# Reading a minibinder's interface, round by round

The starting design is a 70-residue minibinder that sits against the strands and nearby loops of its target, an invasion associated locus B family protein from Thiomicrospira microaerophila.

Target sequence: MQQAWLAPQLKKLAAISVISVFSLSSHATAQQPKIEQTHYQDWLLVCAEQQDSKQCQMMQTLSVEQGEQSQRVLQAIVTRNGEQRLLEISVPLGVDLRPGLLIQIDEGEVGSAPYLTCNANGCAAVIALDNKVWRQLRAGQKAKIGIRGLGQPENTLLQLSLKGFTAASNALIQN

Starting design: MRYFVFLFEGDKLLHIYNFESPSRDREEVAARARELLRFVDPSLVAYVASEDGEGPEFELRDGRLYPLRR

Computed backbone of the complex, before any changes:
């Protein structure tokens, strides 16, 4: 099973073994998902609607402008599978992986999470959102994200906005 | 332009990646999506769409591009 950041939730479903067969194409007209996007202040809920299901994730991406180019510096994605809720935070390639990612919701306790994987978008840490952390995010205003550049003496702090988190998360739960 | 990459295992949505690209060229956008999916199981289906809905839009599986009818 090849995993991404969702390793704990991976299903071992076999690939569709006869994707090229037209009898399976009877569902092909329903395989093109309808994409829905809804902004909740600083959070974006993105959903794919396919046949009888609607599957959503909510996200926030932060970028900095350098001239005419935009460079992503942070992405947060919240997913749900039943009662299991995950927050994935991706940071730029080149960070020191060893300290992990630091996170603090408002003035709460500083936590840490190891980086799970890296891809072309950056390195991701995944945080399981138990009920306590979930309530903190829904009630909070911001989360500070600490990263350490390789060879840097101090952390760089990035700020994730929680404006609209409650509204987006309500919509996420309903799907 | 932001592009979404919806990664499916059968009917289950596993993850929604995204990336920024100034290009609207299907092959260039696909190359960016393939790079992002480099270590993802290539038999999974990735549906790629622009955030604004104006294209390009396509599926990737086994590294191959399958254009959509719409």
């Amino acid at each position: 099973m090849q995993q991404a950041w969702l390793a704990p939730q991976l299903k071992k479903l076999a690939a569709i073994s006869v994707i090229s067969v037209f009898s399976l194409s009877s569902h092909a007209t329903a395989q093109q998902p309808k994409i829905e996007q809804t902004h909740y202040q600083d959070w974006l809920l993105v959903c794919a609607e396919q046949q009888d299901s609607k599957q959503c994730q909510m996200m926030q991406t932060l970028s900095v402008e350098q001239g005419e180019q935009s460079q992503r510096v942070l992405q947060a994605i919240v997913t749900r599978n039943g009662e299991q809720r995950l927050l994935e935070i991706s940071v730029p390639l080149g960070v020191d992986l060893r300290p992990g990612l630091l996170i603090q919701i408002d003035e709460g306790e500083v936590g840490s999470a190891p980086y799970l994987t890296c891809n072309a978008n950056g390195c991701a840490a995944v945080i399981a959102l138990d009920n306590k952390v979930w309530r903190q995010l829904r009630a909070g205003q911001k989360a500070k994200i600490g990263i350490r550049g390789l060879g840097q003496p101090e952390n760089t702090l990035l700020q994730l906005s929680l404006k609209g988190f409650t509204a987006a998360s309500n919509a996420l739960i309903q799907n | 332009m932001r592009y979404f990459v919806f990664l499916f295992e059968g009917d289950k949505l596993l993850h929604i990646y995204n990336f920024e690209s100034p290009s609207r060229d299907r092959e260039e956008v696909a190359a960016r999506a393939r790079e992002l999916l480099r270590f993802v199981d290539p038999s999974l289906v990735a549906y790629v769409a622009s955030e604004d809905g104006e294209g390009p839009e396509f599926e990737l599986r086994d590294g191959r591009l399958y254009p959509l009818r719409r």

The binder's first strand lays F4, F6 and F8 over a largely nonpolar target patch that includes P33, I35, L44, V46 and A48. Its second strand makes backbone hydrogen bonds to target Q55, Q57, R72 and N121. On the binder's helix, L36 rests against target A120 and N121, while binder Y47 covers target Q32, P33 and I35.

All structures and binding changes here are computed predictions, not measurements. Each round makes substitutions in the best design so far and is compared with it.

## The strands and the helix

What does N18→E + R38→P do to affinity for the target? It lowers the predicted affinity. Binder E18 keeps the asparagine's hydrogen bond to target Q75 and forms a salt bridge with target R72, but binder E20 loses its own bridge to that arginine. The glutamates may compete for one partner. Binder position 38 makes no lasting contact, though proline could strain its loop.

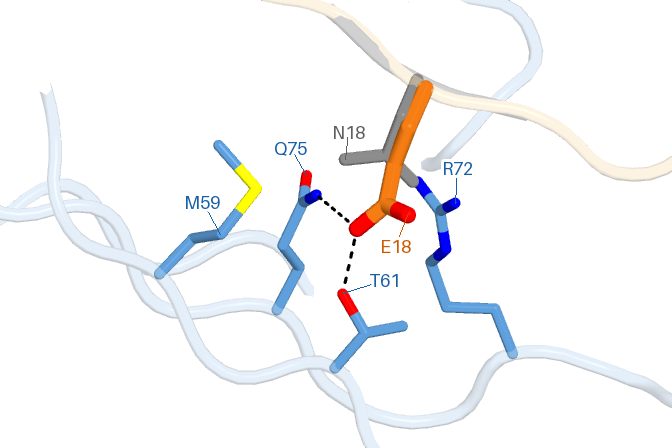
N18→E near target T61, R72 and Q75, with the old side chain gray, the new one orange and target residues blue. Throughout, dashed lines are the polar contacts of just the one model drawn; the text counts only contacts that most of the models share.

Would F8→E + Y17→H + E20→V hurt the binder's grip? Yes, predicted binding weakens greatly, and the binder can no longer be placed reliably. Binder F8 had rested on target P33, which offers a charge little, and valine cannot replace binder E20's salt bridge to target R72. Either loss could contribute.

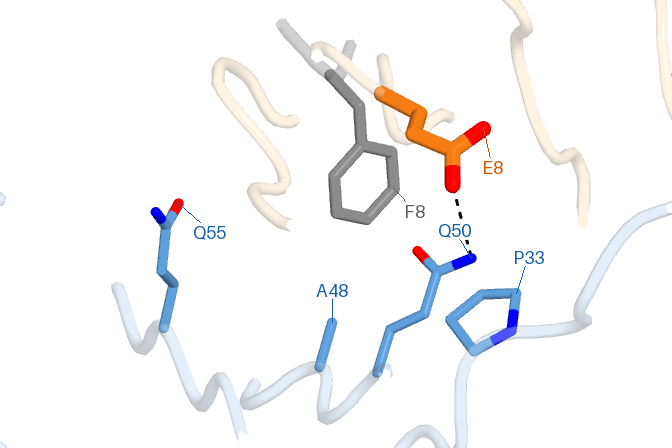
F8→E beside target P33, A48, Q50 and Q55.

Does E9→A + L36→M + R70→F make a better or a worse binder? A worse one, by prediction. Binder M36 still meets target N121 but lets go of target A120, so branched leucine may fit this loop better than flexible methionine. Binder position 70 also loses a faint touch on target Q32, while position 9 has no regular partner either way.

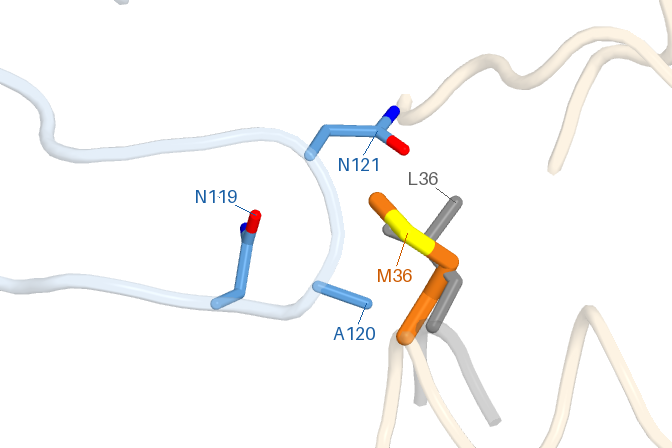
L36→M beside target N119, A120 and N121.

## The flanks of the interface

Is F39→G + Y47→V likely to make the binder stickier? No, it is predicted to be less sticky. Binder Y47 spanned target Q32, P33 and I35, whereas the short valine reaches only P33. Binder position 39 has no settled contact before or after, but glycine might loosen its loop.

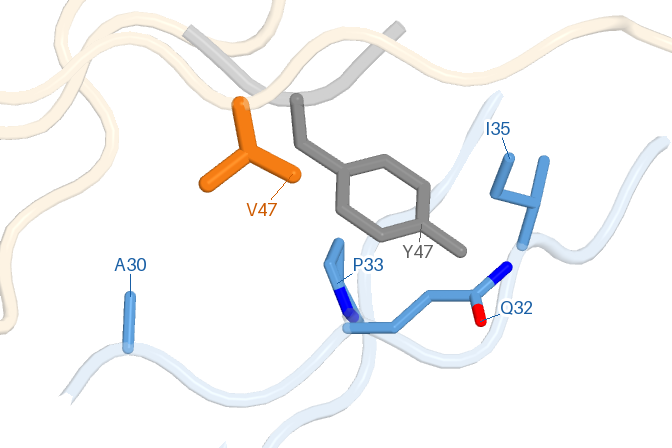
Y47→V beside target A30, Q32, P33 and I35.

Is F6→N + F19→W + L36→F better, worse or equivalent? It is predicted to be far worse, with no dependable bound arrangement. Binder F6 had covered target I35, V46 and A48, greasy side chains that offer asparagine no hydrogen bonds. That is a plausible cause, although the added bulk at binder positions 19 and 36 may matter too.

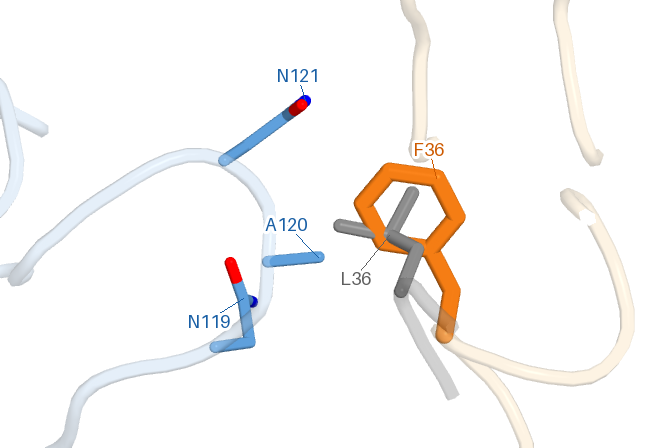
L36→F beside target N119, A120 and N121.

How does F39→M + L68→I bind compared with the best design so far, still the starting design? More weakly, in the model. Binder M39 gains contact with target N119, and binder I68 stays on target Q32. However, the binder shifts and loses backbone hydrogen bonds to target Q55 and R72, which may outweigh the new packing.

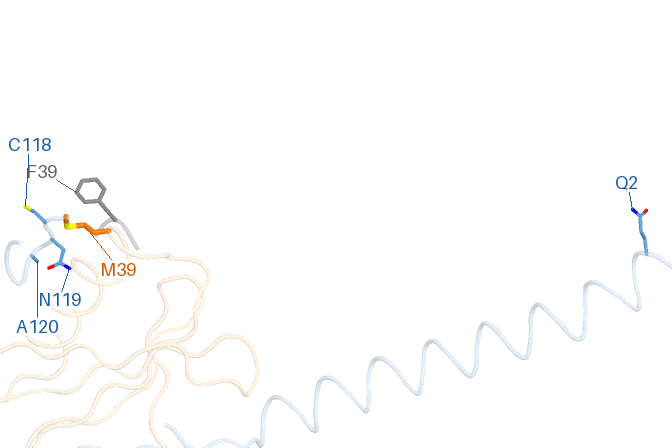
F39→M near target C118, N119 and A120.

What happens to affinity with F8→V + L36→W? Predicted affinity falls sharply. Binder V8 gives up target P33 and only grazes target Q50, while binder W36 keeps target N121 but loses A120. The binder moves, shedding backbone hydrogen bonds to target Q55 and N121. Shrinking one side chain while enlarging another may unseat it.

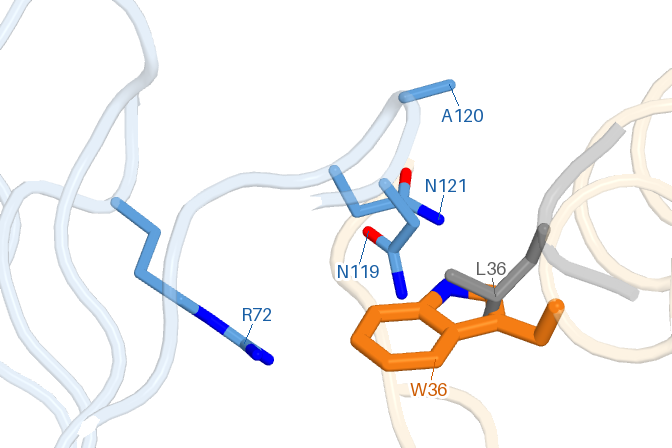
L36→W among target R72, N119, A120 and N121.

Would F6→N + N18→A + E59→Q loosen the binder's hold? Yes, the predicted loss is large, and no trustworthy placement emerges. Asparagine again replaces a ring on the nonpolar patch, and alanine cannot make binder N18's side-chain hydrogen bonds to target R72 and Q75. Binder E59 had only brushed target Q31, making it a less likely cause.

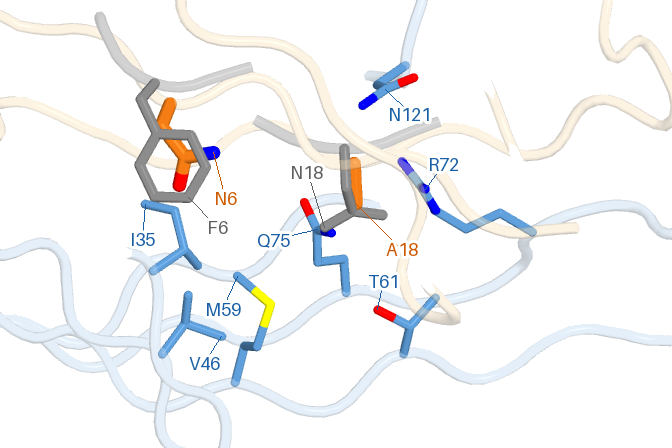
N18→A and F6→N with target I35, V46, R72, Q75 and N121.

Does L36→Y + V40→A turn this into a better or a worse binder? The prediction is a worse one. Binder Y36 trades target A120 for N119 and hydrogen-bonds to target N121, while binder position 40 remains without a steady partner. Elsewhere, binder I16 loses its backbone bond to target Q57 and its contact with target M59, so the local gain may come at the second strand's expense.

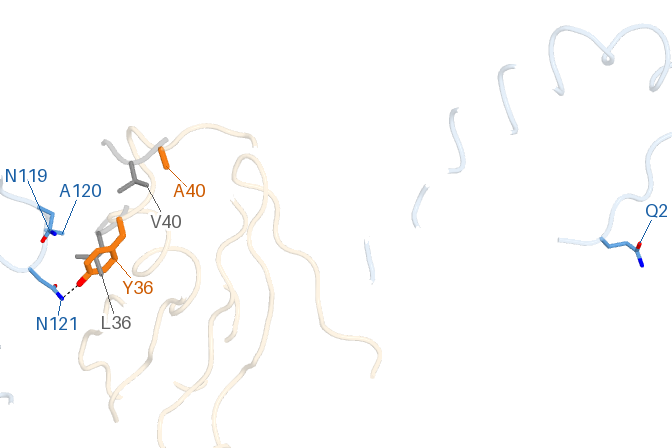
L36→Y and V40→A near target N119, A120 and N121.

Should L36→A + Y47→F make the binder stickier? No, it is expected to be much less sticky. Binder A36 scarcely reaches target N121 and leaves A120. Binder F47, lacking tyrosine's hydroxyl, keeps target Q32 and P33 but loses I35 as the binder shifts. Thinner packing at both sites may explain the drop.

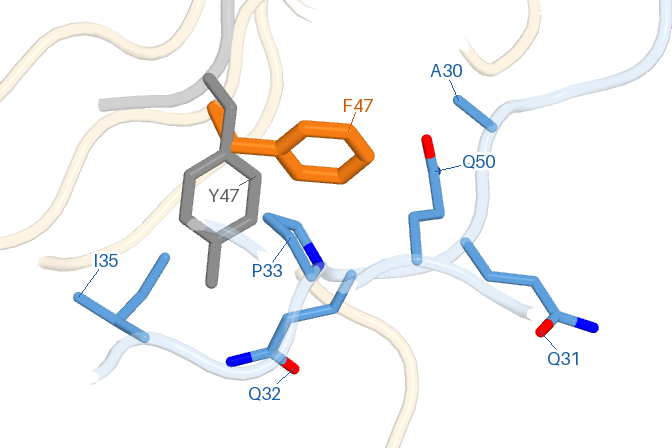
Y47→F beside target Q32, P33, I35 and Q50.

How does D11→L + F39→L + Y47→F rate: better, worse or equivalent? Worse, as modelled. In a shifted arrangement, binder F47 lies along target A30 through P33, again without I35. Binder L11 touches target A28 and Q51 but lacks the aspartate's backbone bond to target Q55, and binder L39 finds no lasting partner. The added nonpolar contact apparently does not repay the losses.

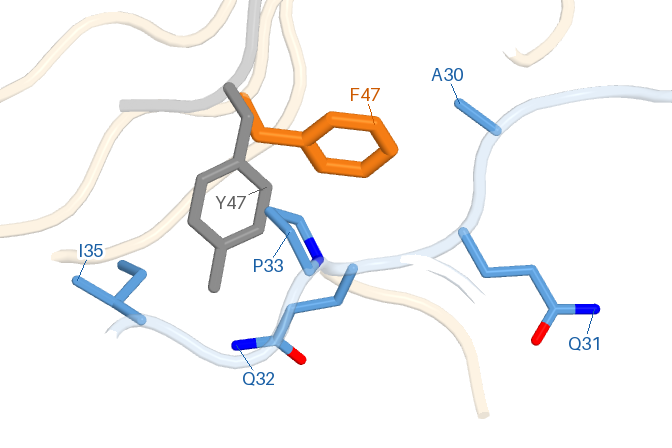
Y47→F beside target A30, Q31, Q32, P33 and I35.

## Along the first and second strands

How does H15→L + E35→V compare with the best design so far, which remains the starting sequence? It is predicted to bind far more weakly. Binder position 15 loses glancing contacts with target Q57, I77 and E88, and binder V35 hardly reaches target A120, where glutamate had rested. The binder shifts and loses a backbone bond to target Q55. These modest changes do not fully explain so large a drop.

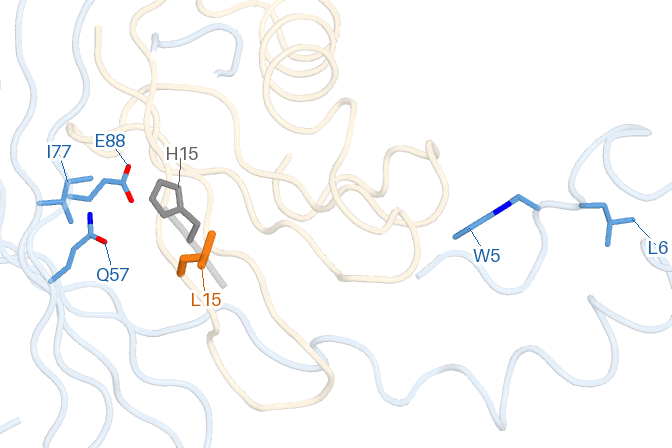
H15→L near target Q57, I77 and E88.

What does R2→M + F6→L + E9→I do to affinity? It raises the predicted affinity, and all three substitutions are carried forward. Binder L6 keeps target I35 but releases V46 and A48, and binder M2 and I9 make no lasting contact. The binder resettles, bringing its P56 onto target P33 and I35 and its L13 onto target Q57, although its E20 salt bridge is lost. A smaller side chain that remains nonpolar at position 6 may permit this seating, but no substitution is tested alone.

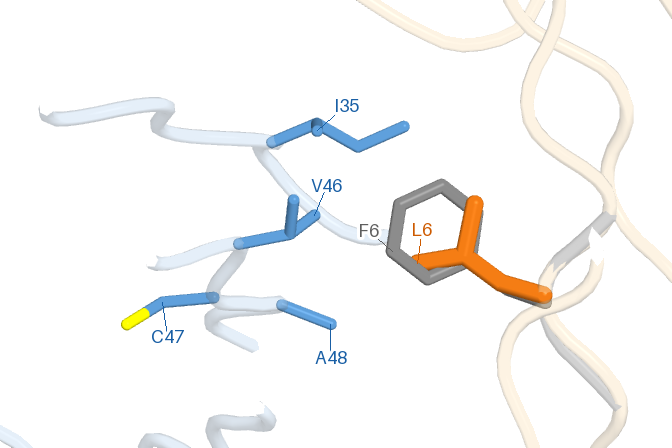
F6→L beside target I35, V46, C47 and A48.

Would K12→R + I16→Y + E35→V hurt this new design's grip? Yes, severely in the prediction, which leaves its position on the target uncertain. Binder I16 had nestled against target V46, Q57 and M59 with a backbone bond to Q57, and a long tyrosine may not fit there. E35→V has now appeared in two large losses, so it may share responsibility.

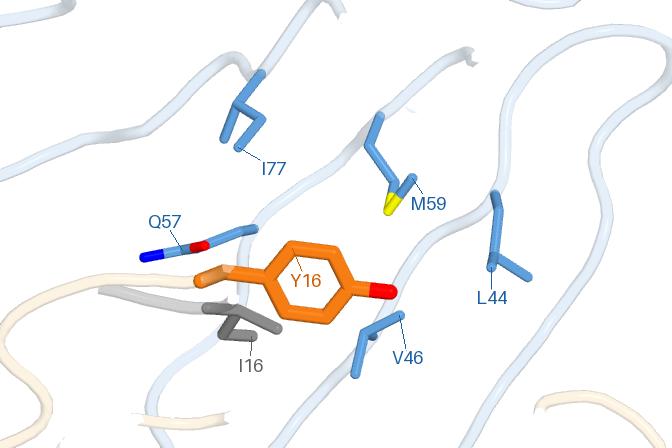
I16→Y among target L44, V46, Q57, M59 and I77.

Does L13→A + R26→P + F39→G give a better or a worse binder? A worse one is predicted, so none is kept. Binder A13 exchanges leucine's contacts with target Q55 and Q57 for a backbone bond to target S53, and binder I16 slips off target V46. Neither binder position 26 nor 39 holds the target, but proline in a helix and glycine in a loop could unsettle the fold.

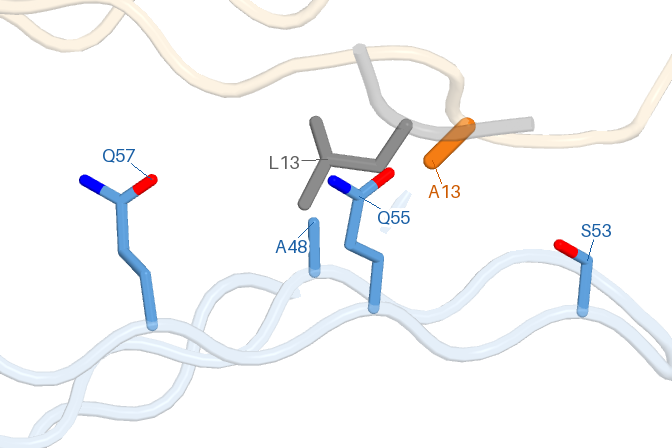
L13→A beside target A48, S53, Q55 and Q57.

Is I9→E + L13→A likely to make the binder stickier? Yes, it is predicted to be much stickier, and both substitutions are kept. Binder A13 again bonds through the backbone to target S53, this time also resting on target Q55. As the binder shifts, its F4 leaves target L44 and gains I35 and M59, and its L6 reaches target A48. The restored binder E9 has no steady contact and may simply suit solvent better. Since L13→A also appears in the previous round's loss, the outcome seems to depend on what accompanies it.

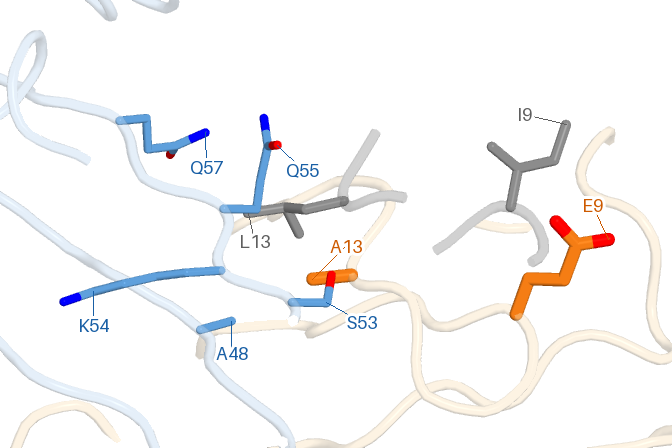
L13→A and I9→E with target A48, S53, K54, Q55 and Q57.

Is F4→I + K12→F + Y47→V better, worse or equivalent? Far worse by prediction, so it is set aside. Binder F4 had spanned target I35, Q37, V46 and M59, whereas isoleucine retains only I35, suggesting that the ring's breadth matters. Binder F12 skims target S53 as lysine did, and binder V47 keeps target P33 and adds Q50. The binder also shifts, pulling its F8 off target P33 and A48.

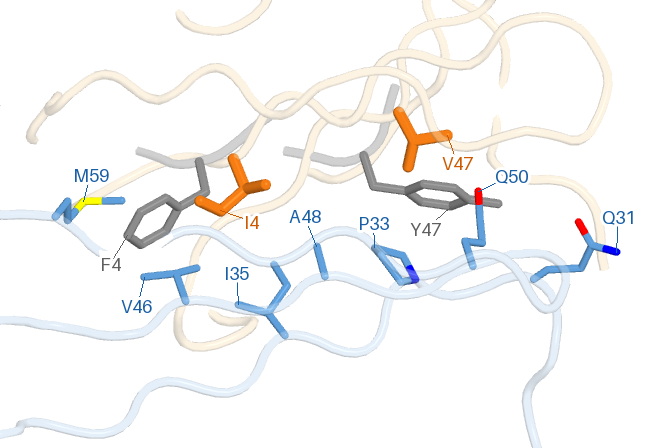
F4→I and Y47→V with target P33, I35, V46, Q50 and M59.

## The whole interface

The best design overall comes from the I9→E + L13→A round. With position 9 back to glutamate, it differs from the start by R2→M + F6→L + L13→A. It is predicted to bind far better than the starting design, and its interface is modelled with confidence.

Final design: MMYFVLLFEGDKALHIYNFESPSRDREEVAARARELLRFVDPSLVAYVASEDGEGPEFELRDGRLYPLRR

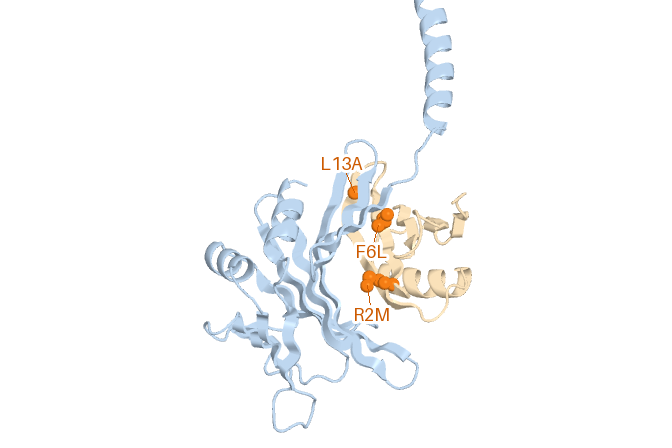
The final complex, with the target pale blue, the binder pale orange and side chains that differ from the start as orange spheres.

The predictions favor a nonpolar first strand over target P33, I35, V46, A48 and M59, with phenylalanine at binder positions 4 and 8 and leucine at 6. Binder Y47, A49 and P56 extend that cover over target P33 and I35.

On the second strand, they favor side chains compatible with backbone hydrogen bonding: a small binder A13 by target S53, alongside glutamate at binder position 9, and a branched binder I16 by target Q57. Polar partners complete the strand, with binder N18 hydrogen-bonding to target R72 and Q75, and binder E20 bridging to target R72 again in the final model.

Because substitutions always come in groups, the things to avoid are inferences. The predictions disfavor designs with polar residues at binder positions 6 or 8, lost rings at 4, 8 or 47, a bulky aromatic at 16, or new prolines at 26 or 38. They also favor leaving binder E35, L36 and Y47 alone, since every variant that changes one of them fares worse.